A binder for the LprI-like N-terminal domain-containing lysozyme inhibitor protein of Enterobacterales faces a problem of mixed chemistry. The site considered here is helical, with acidic side chains in one stretch, basic ones in another and nonpolar groups among them. A partner must cover the nonpolar surface without leaving nearby charges stripped of water and unpaired. The candidate is a nanobody, numbered sequentially along its chain, as is the target. All structures and binding outcomes here are computed, not measured.

Target sequence: MRRILAVILLYSSFSHSADICHNITTSDQVASCSESKKDLADEYLNKQYSALLSKVNSAYMNDEFLKQEFVKNIKVAQRDWIKFRDSNCQLYSFQIDNKSPAYQTTFNECVAKMSEARGKELAELSGNI

Starting nanobody: QVQLVESGGGSVQAGGSLRLSCAASGTIFFIDVMGWFRQAPGKEREGVAALNTKDGSTYYADSVKGRFTVSLDNAKNTVYLQMNSLKPEDTALYYCAAAFFADVDDFDESEVDYWGQGTQVTVSA

Structure prediction before any mutation:
């Protein structure tokens, strides 16, 4: 499978691996690495969200009303959580020039941390069903 | 921190066509539905068309079925509304809309998380 590679060689690759975070020497490279960390954390959260919905669907297959109510509650919680995440991470980045690589780095690392933590919370909820 | 920027509005005679664009930027990974609403003068804002950005499913209001097509360019994070066979009653301010963790079937005004500024479409008789 192809990876996203660095500036000159990598446009046939879409890798968000630790390799993009290796040997960083510039602010732009720090920001690019932080975006990869954010993307990986969001992918993890998405996997845990999908697993939770799948678990609810199977566990409540004989009670369509309660199944739909549970799914609705999960979606409401996720919508509230993600809006908080974005506002919170904007708050953490407030004092940094929003056109600078340092802003992107700070925002993305905040998002990555929160998304990873949320994924673990959803995994725990799924385990209790 | 999602921004939606519409373009493509304008004036056209009845029977004509227009294509609206809506470019999305920011924290868009979990935007599952993008779509279009419209508001004619003195009327409530109503849903026009919507698209699920993950599975490609679509919804159309009865008043536009067969005339309007919603589509997505994932590479540009841009949703389009192709409007054909336009009628004077299509005159409205058209809004791009987006929602986190949504389904196309549940996409009404109360489920919208982000709105564009709107682009005017005027269809003369």
């Amino acid at each position: 499978m192809r990876r996203i590679l660095a500036v000159i060689l990598l446009y046939s690759s879409f890798s968000h691996s630790a390799d993009i975070c290796h040997n960083i020497t510039t602010s732009d490279q720090v920001a690019s690495c932080s975006e990869s960390k954010k993307d990986l954390a969001d992918e993890y959260l998405n996997k845990q969200y999908s697993a939770l919905l799948s678990k609810v669907n199977s566990a409540y297959m004989n009670d369509e009303f309660l199944k739909q109510e549970f799914v609705k509650n999960i979606k409401v919680a996720q919508r509230d959580w993600i809006k908080f995440r974005d506002s919170n991470c904007q708050l953490y980045s407030f004092q940094i020039d929003n056109k600078s690589p340092a802003y992107q780095t700070t925002f993305n690392e905040c998002v990555a941390k929160m998304s990873e933590a949320r994924g673990k919370e959803l995994a725990e909820l799924s385990g209790n069903i | 921190q999602v921004q939606l920027v519409e373009s493509g509005g304008g004036s056209v005679q009845a029977g004509g066509s227009l294509r609206l664009s809506c470019a999305a930027s920011g924290t868009i990974f979990f935007i599952d539905v993008m779509g279009w609403f419209r508001q004619a003068p003195g009327k409530e804002r109503e849903g026009v068309a919507a698209l699920n950005t993950k599975d490609g499913s679509t919804y159309y209001a009865d008043s536009v079925k067969g005339r309007f097509t919603v589509s997505l360019d994932n590479a540009k994070n841009t949703v389009y509304l192709q409007m054909n066979s336009l009628k004077p009653e299509d005159t409205a301010l058209y809004y791009c809309a987006a929602a986190f963790f949504a389904d196309v079937d549940d996409f009404d005004e109360s489920e919208v998380d982000y709105w564009g500024q709107g682009t005017q479409v005027t269809v003369s008789a």

The first variant carries Glu111Lys in the binder's CDR3, where glutamate holds target Arg79 through a salt bridge and a backbone hydrogen bond. Predicted binding improves, and the variant becomes the incumbent, the design on which further changes are made. Lysine keeps only the backbone bond, and the pose shifts: binder Asp32 gains target Tyr49 and Lys75, binder Phe101 also meets Lys75, and binder Thr27 leaves target Asp86 and Phe107. The new seating probably outweighs the lost ion pair.

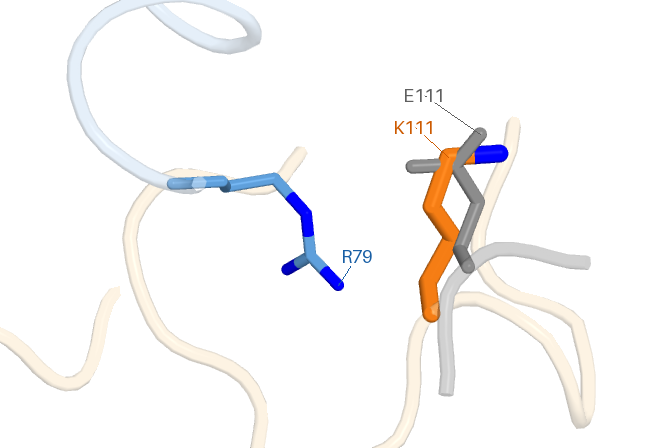
Glu111Lys beside target Arg79, with the old side chain gray, the new one orange and the target blue. Throughout, dashed lines are the polar contacts of just the one model drawn; the text goes by what most predictions agree on, which may be fewer bonds.

Asp32Val in CDR1 comes with Phe101Tyr in CDR3. The aspartate hydrogen-bonds to target Tyr49 and pairs with Lys75, while the phenylalanine lies against target Tyr49, Lys75, Gln78, Arg79 and Ile82. The combination sharply reduces modelled affinity, and no reliable pose emerges. Either the lost carboxylate or the added hydroxyl could be responsible.

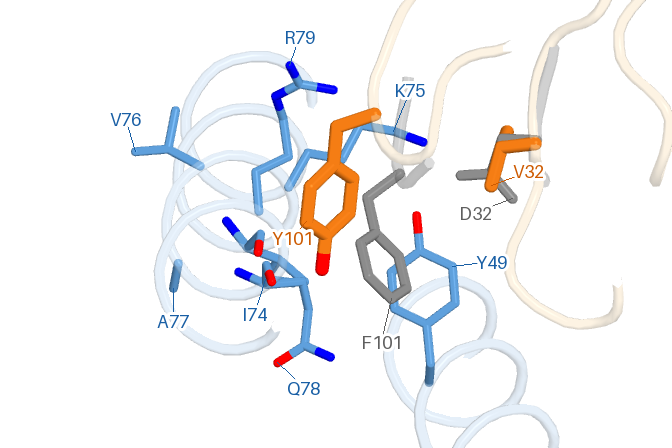
Asp32Val and Phe101Tyr laid onto the earlier pose, near target Tyr49, Lys75, Gln78 and Arg79.

Phe101Asp replaces the same ring, and Ala102Leu alters a neighbor whose backbone bonds to target Lys75. This binder is predicted to fall far short of the incumbent. Its placement is uncertain, but burying a carboxylate where a phenyl ring sat is likely to be costly.

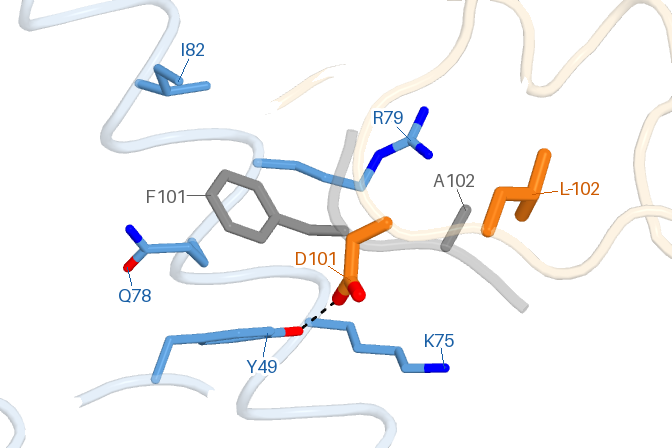
Phe101Asp and Ala102Leu with target Tyr49, Lys75, Arg79 and Ile82.

Asp32Ile and Lys111Gln change, respectively, the partner of target Tyr49 and Lys75 and a backbone partner of target Arg79. Together they are expected to weaken binding greatly. No dependable complex results; a second setback with a branched hydrocarbon at position 32 suggests, without proving, that its polar contacts matter.

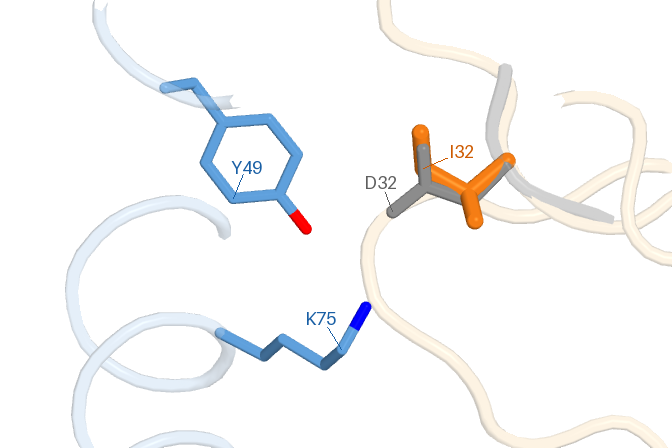
Asp32Ile laid onto the earlier pose, beside target Tyr49 and Lys75.

Phe100Tyr and Phe101Ile alter adjacent CDR3 rings that both touch target Ile82, with position 100 also making a backbone bond to target Arg79. Computed binding suffers badly. In a shifted pose, the tyrosine adds contact with target Lys83 and a hydrogen bond to Asp86, but the isoleucine misses target Tyr49 and Gln78, and binder Asp32 loses its bond to Tyr49. The losses around Tyr49 plausibly dominate.

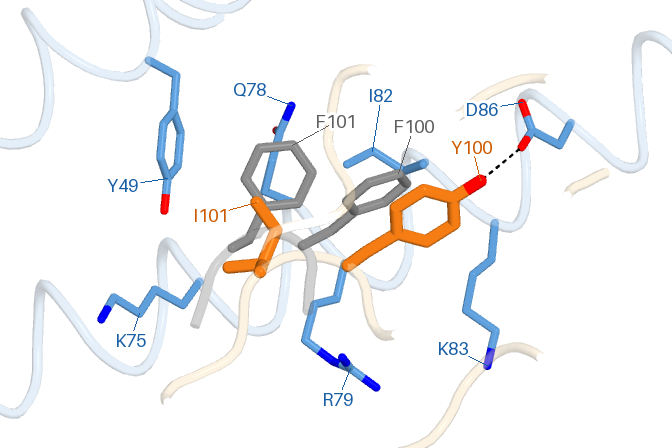
Phe100Tyr and Phe101Ile among target Tyr49, Gln78, Ile82, Lys83 and Asp86.

Phe30His and Asp32Pro both fall in CDR1, where the phenylalanine rests on target Asp42, Leu45, Asn46 and Ile82 and the aspartate links target Tyr49 and Lys75. The variant is strongly affinity-reducing in the prediction and finds no convincing pose. Histidine is more polar than phenylalanine, and proline removes a charge while constraining the backbone, so either may do harm.

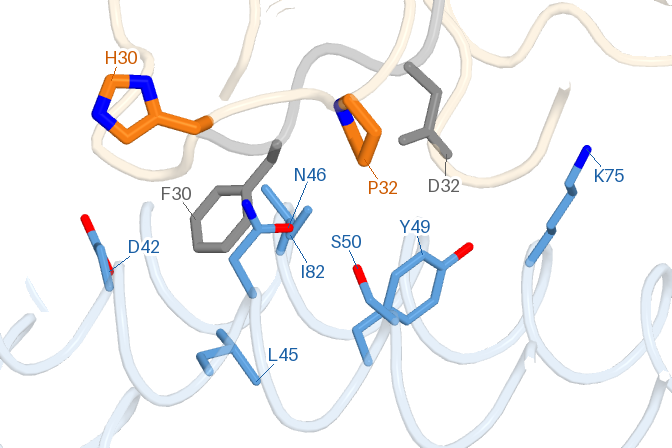
Phe30His and Asp32Pro with target Leu45, Asn46, Tyr49, Lys75 and Ile82.

Phe29Ile changes a CDR1 residue lying on target Asp42, Glu43 and Asn46, while Phe107Leu changes a binder CDR3 residue with no lasting target contact. This binder is predicted to outbind the incumbent and replaces it. Isoleucine keeps the same neighbors and leucine stays unengaged; binder Lys111 now leans on target Arg79, and binder Phe101 slips off target Lys75. A compact side chain may suit position 29, though the contacts do not clearly explain the gain.

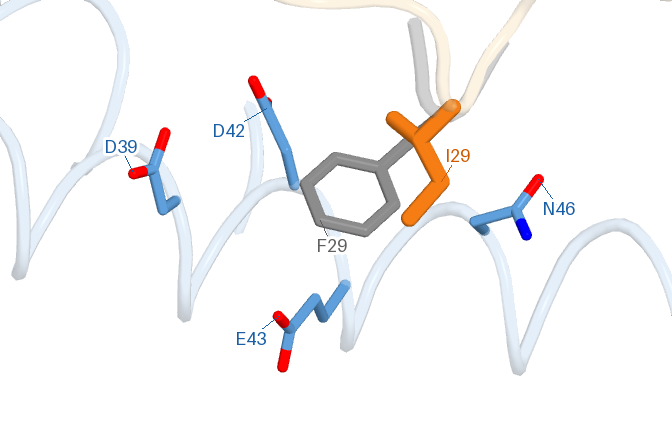
Phe29Ile against target Asp39, Asp42, Glu43 and Asn46.

Phe30Trp and Phe100Gln replace rings that share target Ile82. The pair is expected to weaken binding. Tryptophan retains the partners of the old ring, whereas glutamine keeps the backbone bond to target Arg79 but gives up Ile82. Lost nonpolar cover, the bulk of the indole, or both may account for the decline.

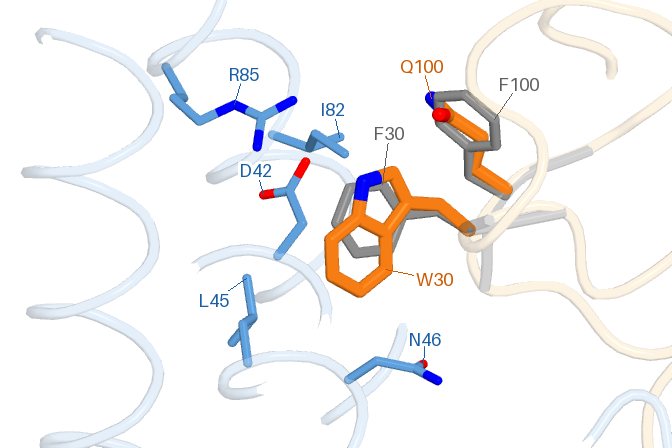
Phe30Trp and Phe100Gln near target Leu45, Asn46 and Ile82, with the old binder laid onto the new pose.

Asp113Ala removes a CDR3 carboxylate that pairs with target Arg79. Predicted binding is essentially unaffected, and the incumbent stays. Alanine makes no persistent contact, and binder Asp103 takes over target Lys75 from Asp32. Backbone bonding to Arg79 passes from binder positions 100 and 111 to 101. Such rearrangement may offset the missing salt bridge.

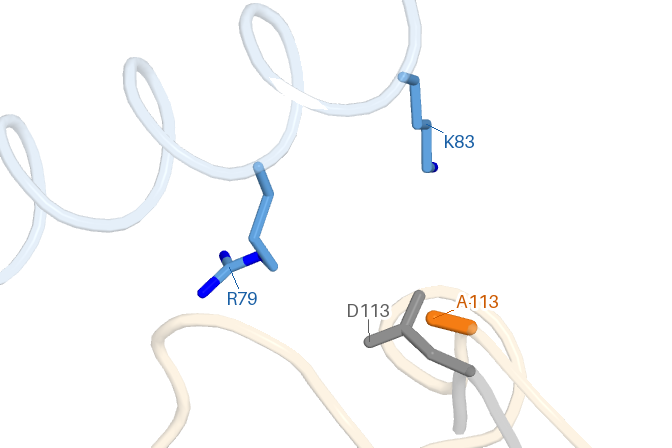
Asp113Ala beside target Arg79 and Lys83.

Phe101Leu and Ala102Asp replace the ring on target Tyr49, Gln78, Arg79 and Ile82 and an alanine that grazes target Lys75 and Arg79. Modelled affinity drops steeply. The new aspartate pairs with Arg79, but leucine misses Ile82, and binder Asp32 loses both of its polar links. An added ion pair apparently cannot repay these losses.

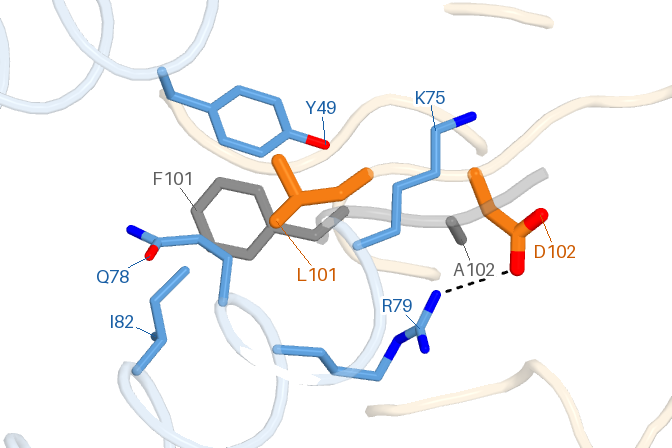
Phe101Leu and Ala102Asp with target Tyr49, Lys75, Arg79 and Ile82.

Phe30Ser removes the ring that spans target Leu45 and Ile82, and Lys54Ser alters a CDR2 residue without a regular target partner. In the prediction, this binder badly underperforms the incumbent. Serine offers only a backbone bond to target Asn46, and the pose shifts, bringing binder Ile28 onto target Asp42 and Asn46. The vacated nonpolar patch is the likelier cause.

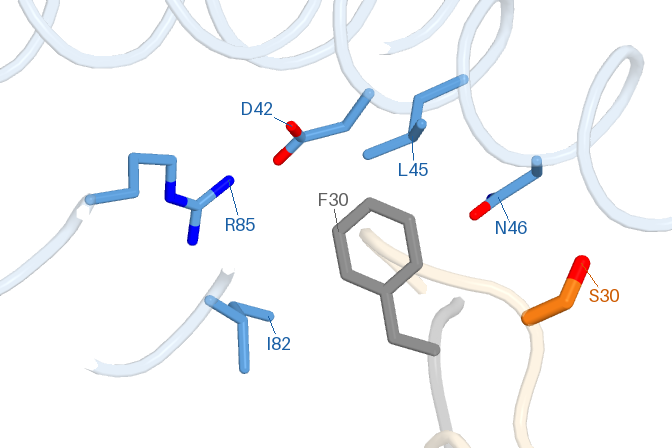
Phe30Ser facing target Asp42, Leu45, Asn46 and Ile82.

Phe30Trp enlarges that same ring, this time alongside Ser110Gly at a CDR3 position that brushes target Arg79. These changes are expected to weaken binding severely. Both residues keep their neighbors, although binder Ile29 loses target Asp42. The contacts explain little; the indole may crowd CDR1, or glycine may loosen CDR3.

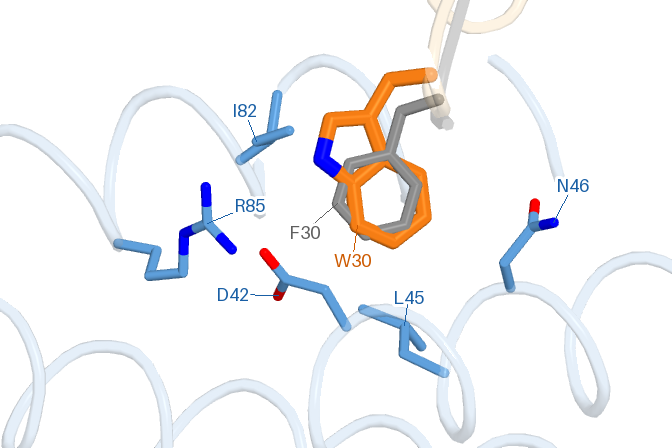
Phe30Trp among target Asp42, Leu45, Asn46, Ile82 and Arg85.

Asp32Glu lengthens the acid that engages target Tyr49 and Lys75, and Phe100Tyr adds a hydroxyl to a ring on target Ile82. Computed binding improves, and both changes pass into the incumbent. Glutamate preserves the hydrogen bond and salt bridge and also lies against Tyr49, while tyrosine repeats the contacts of phenylalanine. The extra methylene offers a plausible explanation, but neither change is tested alone.

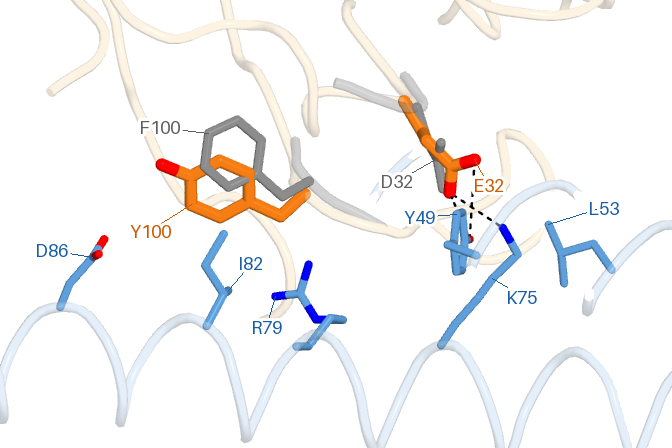
Asp32Glu and Phe100Tyr with target Tyr49, Lys75, Arg79 and Ile82.

Phe101Ile replaces the ring reaching from target Tyr49 to Ile82, and Lys111Gly deletes a side chain resting on target Arg79. The variant is predicted to lose much of its affinity, and its pose is unresolved. Both changes remove packing surface, which may leave CDR3 poorly anchored.

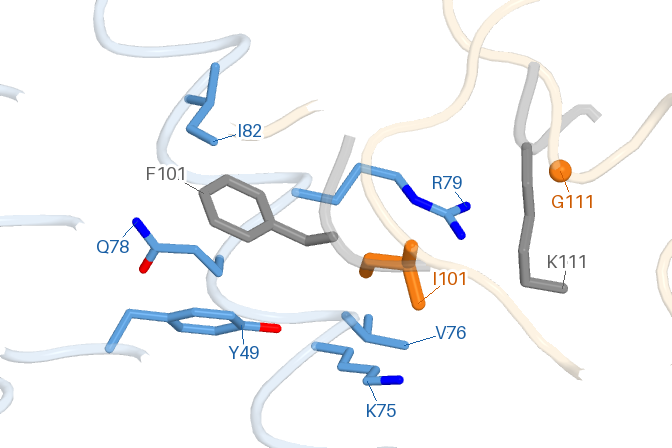
Phe101Ile and Lys111Gly near target Tyr49, Lys75, Arg79 and Ile82.

Ile29Gln, made alone, puts an amide where hydrocarbon meets target Asp42, Glu43 and Asn46. This binder trails the incumbent by a wide margin in modelled binding. Glutamine only skims those residues. Polar as they are, they seem to present a surface better served by nonpolar packing than by a flexible, readily hydrated side chain.

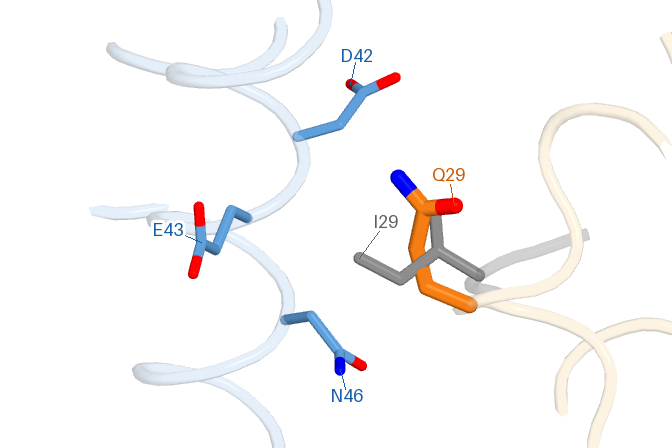
Ile29Gln beside target Asp42, Glu43 and Asn46.

Phe101Gly removes the side chain that touches target Tyr49, Lys75, Gln78, Arg79 and Ile82. It is expected to weaken binding drastically. Glycine retains only a glancing contact with Lys75, and binder Tyr100 trades its backbone bond to Arg79 for packing. This isolated change supports the inference that the ring is an anchor.

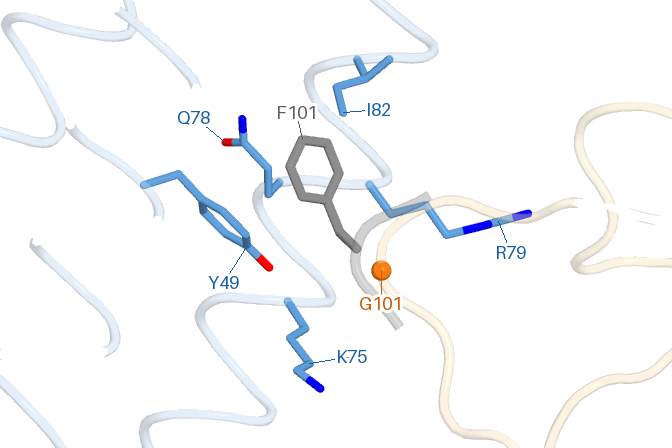
Phe101Gly with target Tyr49, Lys75, Gln78, Arg79 and Ile82.

Thr27Ser, at a CDR1 position in faint contact with target Lys38 and Asp42, accompanies Phe101Leu at that broadly engaged ring. Predicted binding suffers heavily. Serine hydrogen-bonds to Lys38, but leucine misses target Lys75, and binder Glu32 parts from target Tyr49. Both variants with Leu101 lose the hydrogen bond to Tyr49, suggesting that the flat ring helps hold its surroundings in place.

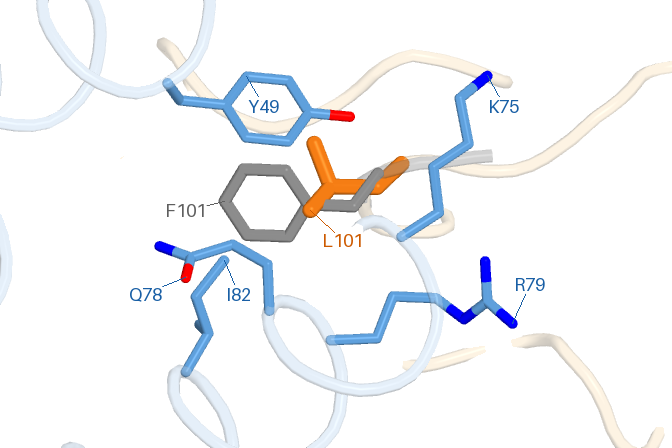
Phe101Leu among target Tyr49, Lys75, Gln78, Arg79 and Ile82.

The best design overall is the incumbent carrying Phe29Ile, Asp32Glu, Phe100Tyr, Phe107Leu and Glu111Lys. It is predicted to bind far better than the starting nanobody, with a confidently modelled interface.

Final nanobody: QVQLVESGGGSVQAGGSLRLSCAASGTIIFIEVMGWFRQAPGKEREGVAALNTKDGSTYYADSVKGRFTVSLDNAKNTVYLQMNSLKPEDTALYYCAAAYFADVDDLDESKVDYWGQGTQVTVSA

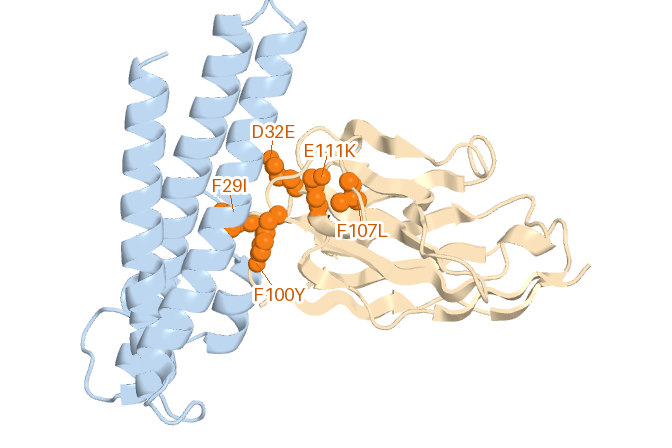
The final complex, with the target pale blue, the binder pale orange and side chains that differ from the start as orange spheres.

The predictions favor a binder built around phenylalanines at positions 30 and 101, which converge on target Ile82 and extend to target Leu45 and Tyr49, respectively. Every variant replacing either ring fares worse, although most carry a second change. Binder position 29 calls for a nonpolar side chain such as isoleucine, and position 100 for an aromatic one. Position 32 does best with an acid that reaches target Tyr49 and Lys75, with glutamate preferred in the company of binder Tyr100.

Around target Arg79, the favored design uses backbone bonds from positions 100 and 111, while individual salt bridges to that arginine appear dispensable. The predictions discourage shrinking or enlarging the central rings, putting polar groups in place of packed hydrocarbon, removing the acid at position 32, and accepting a new hydrogen bond or ion pair at the price of central packing.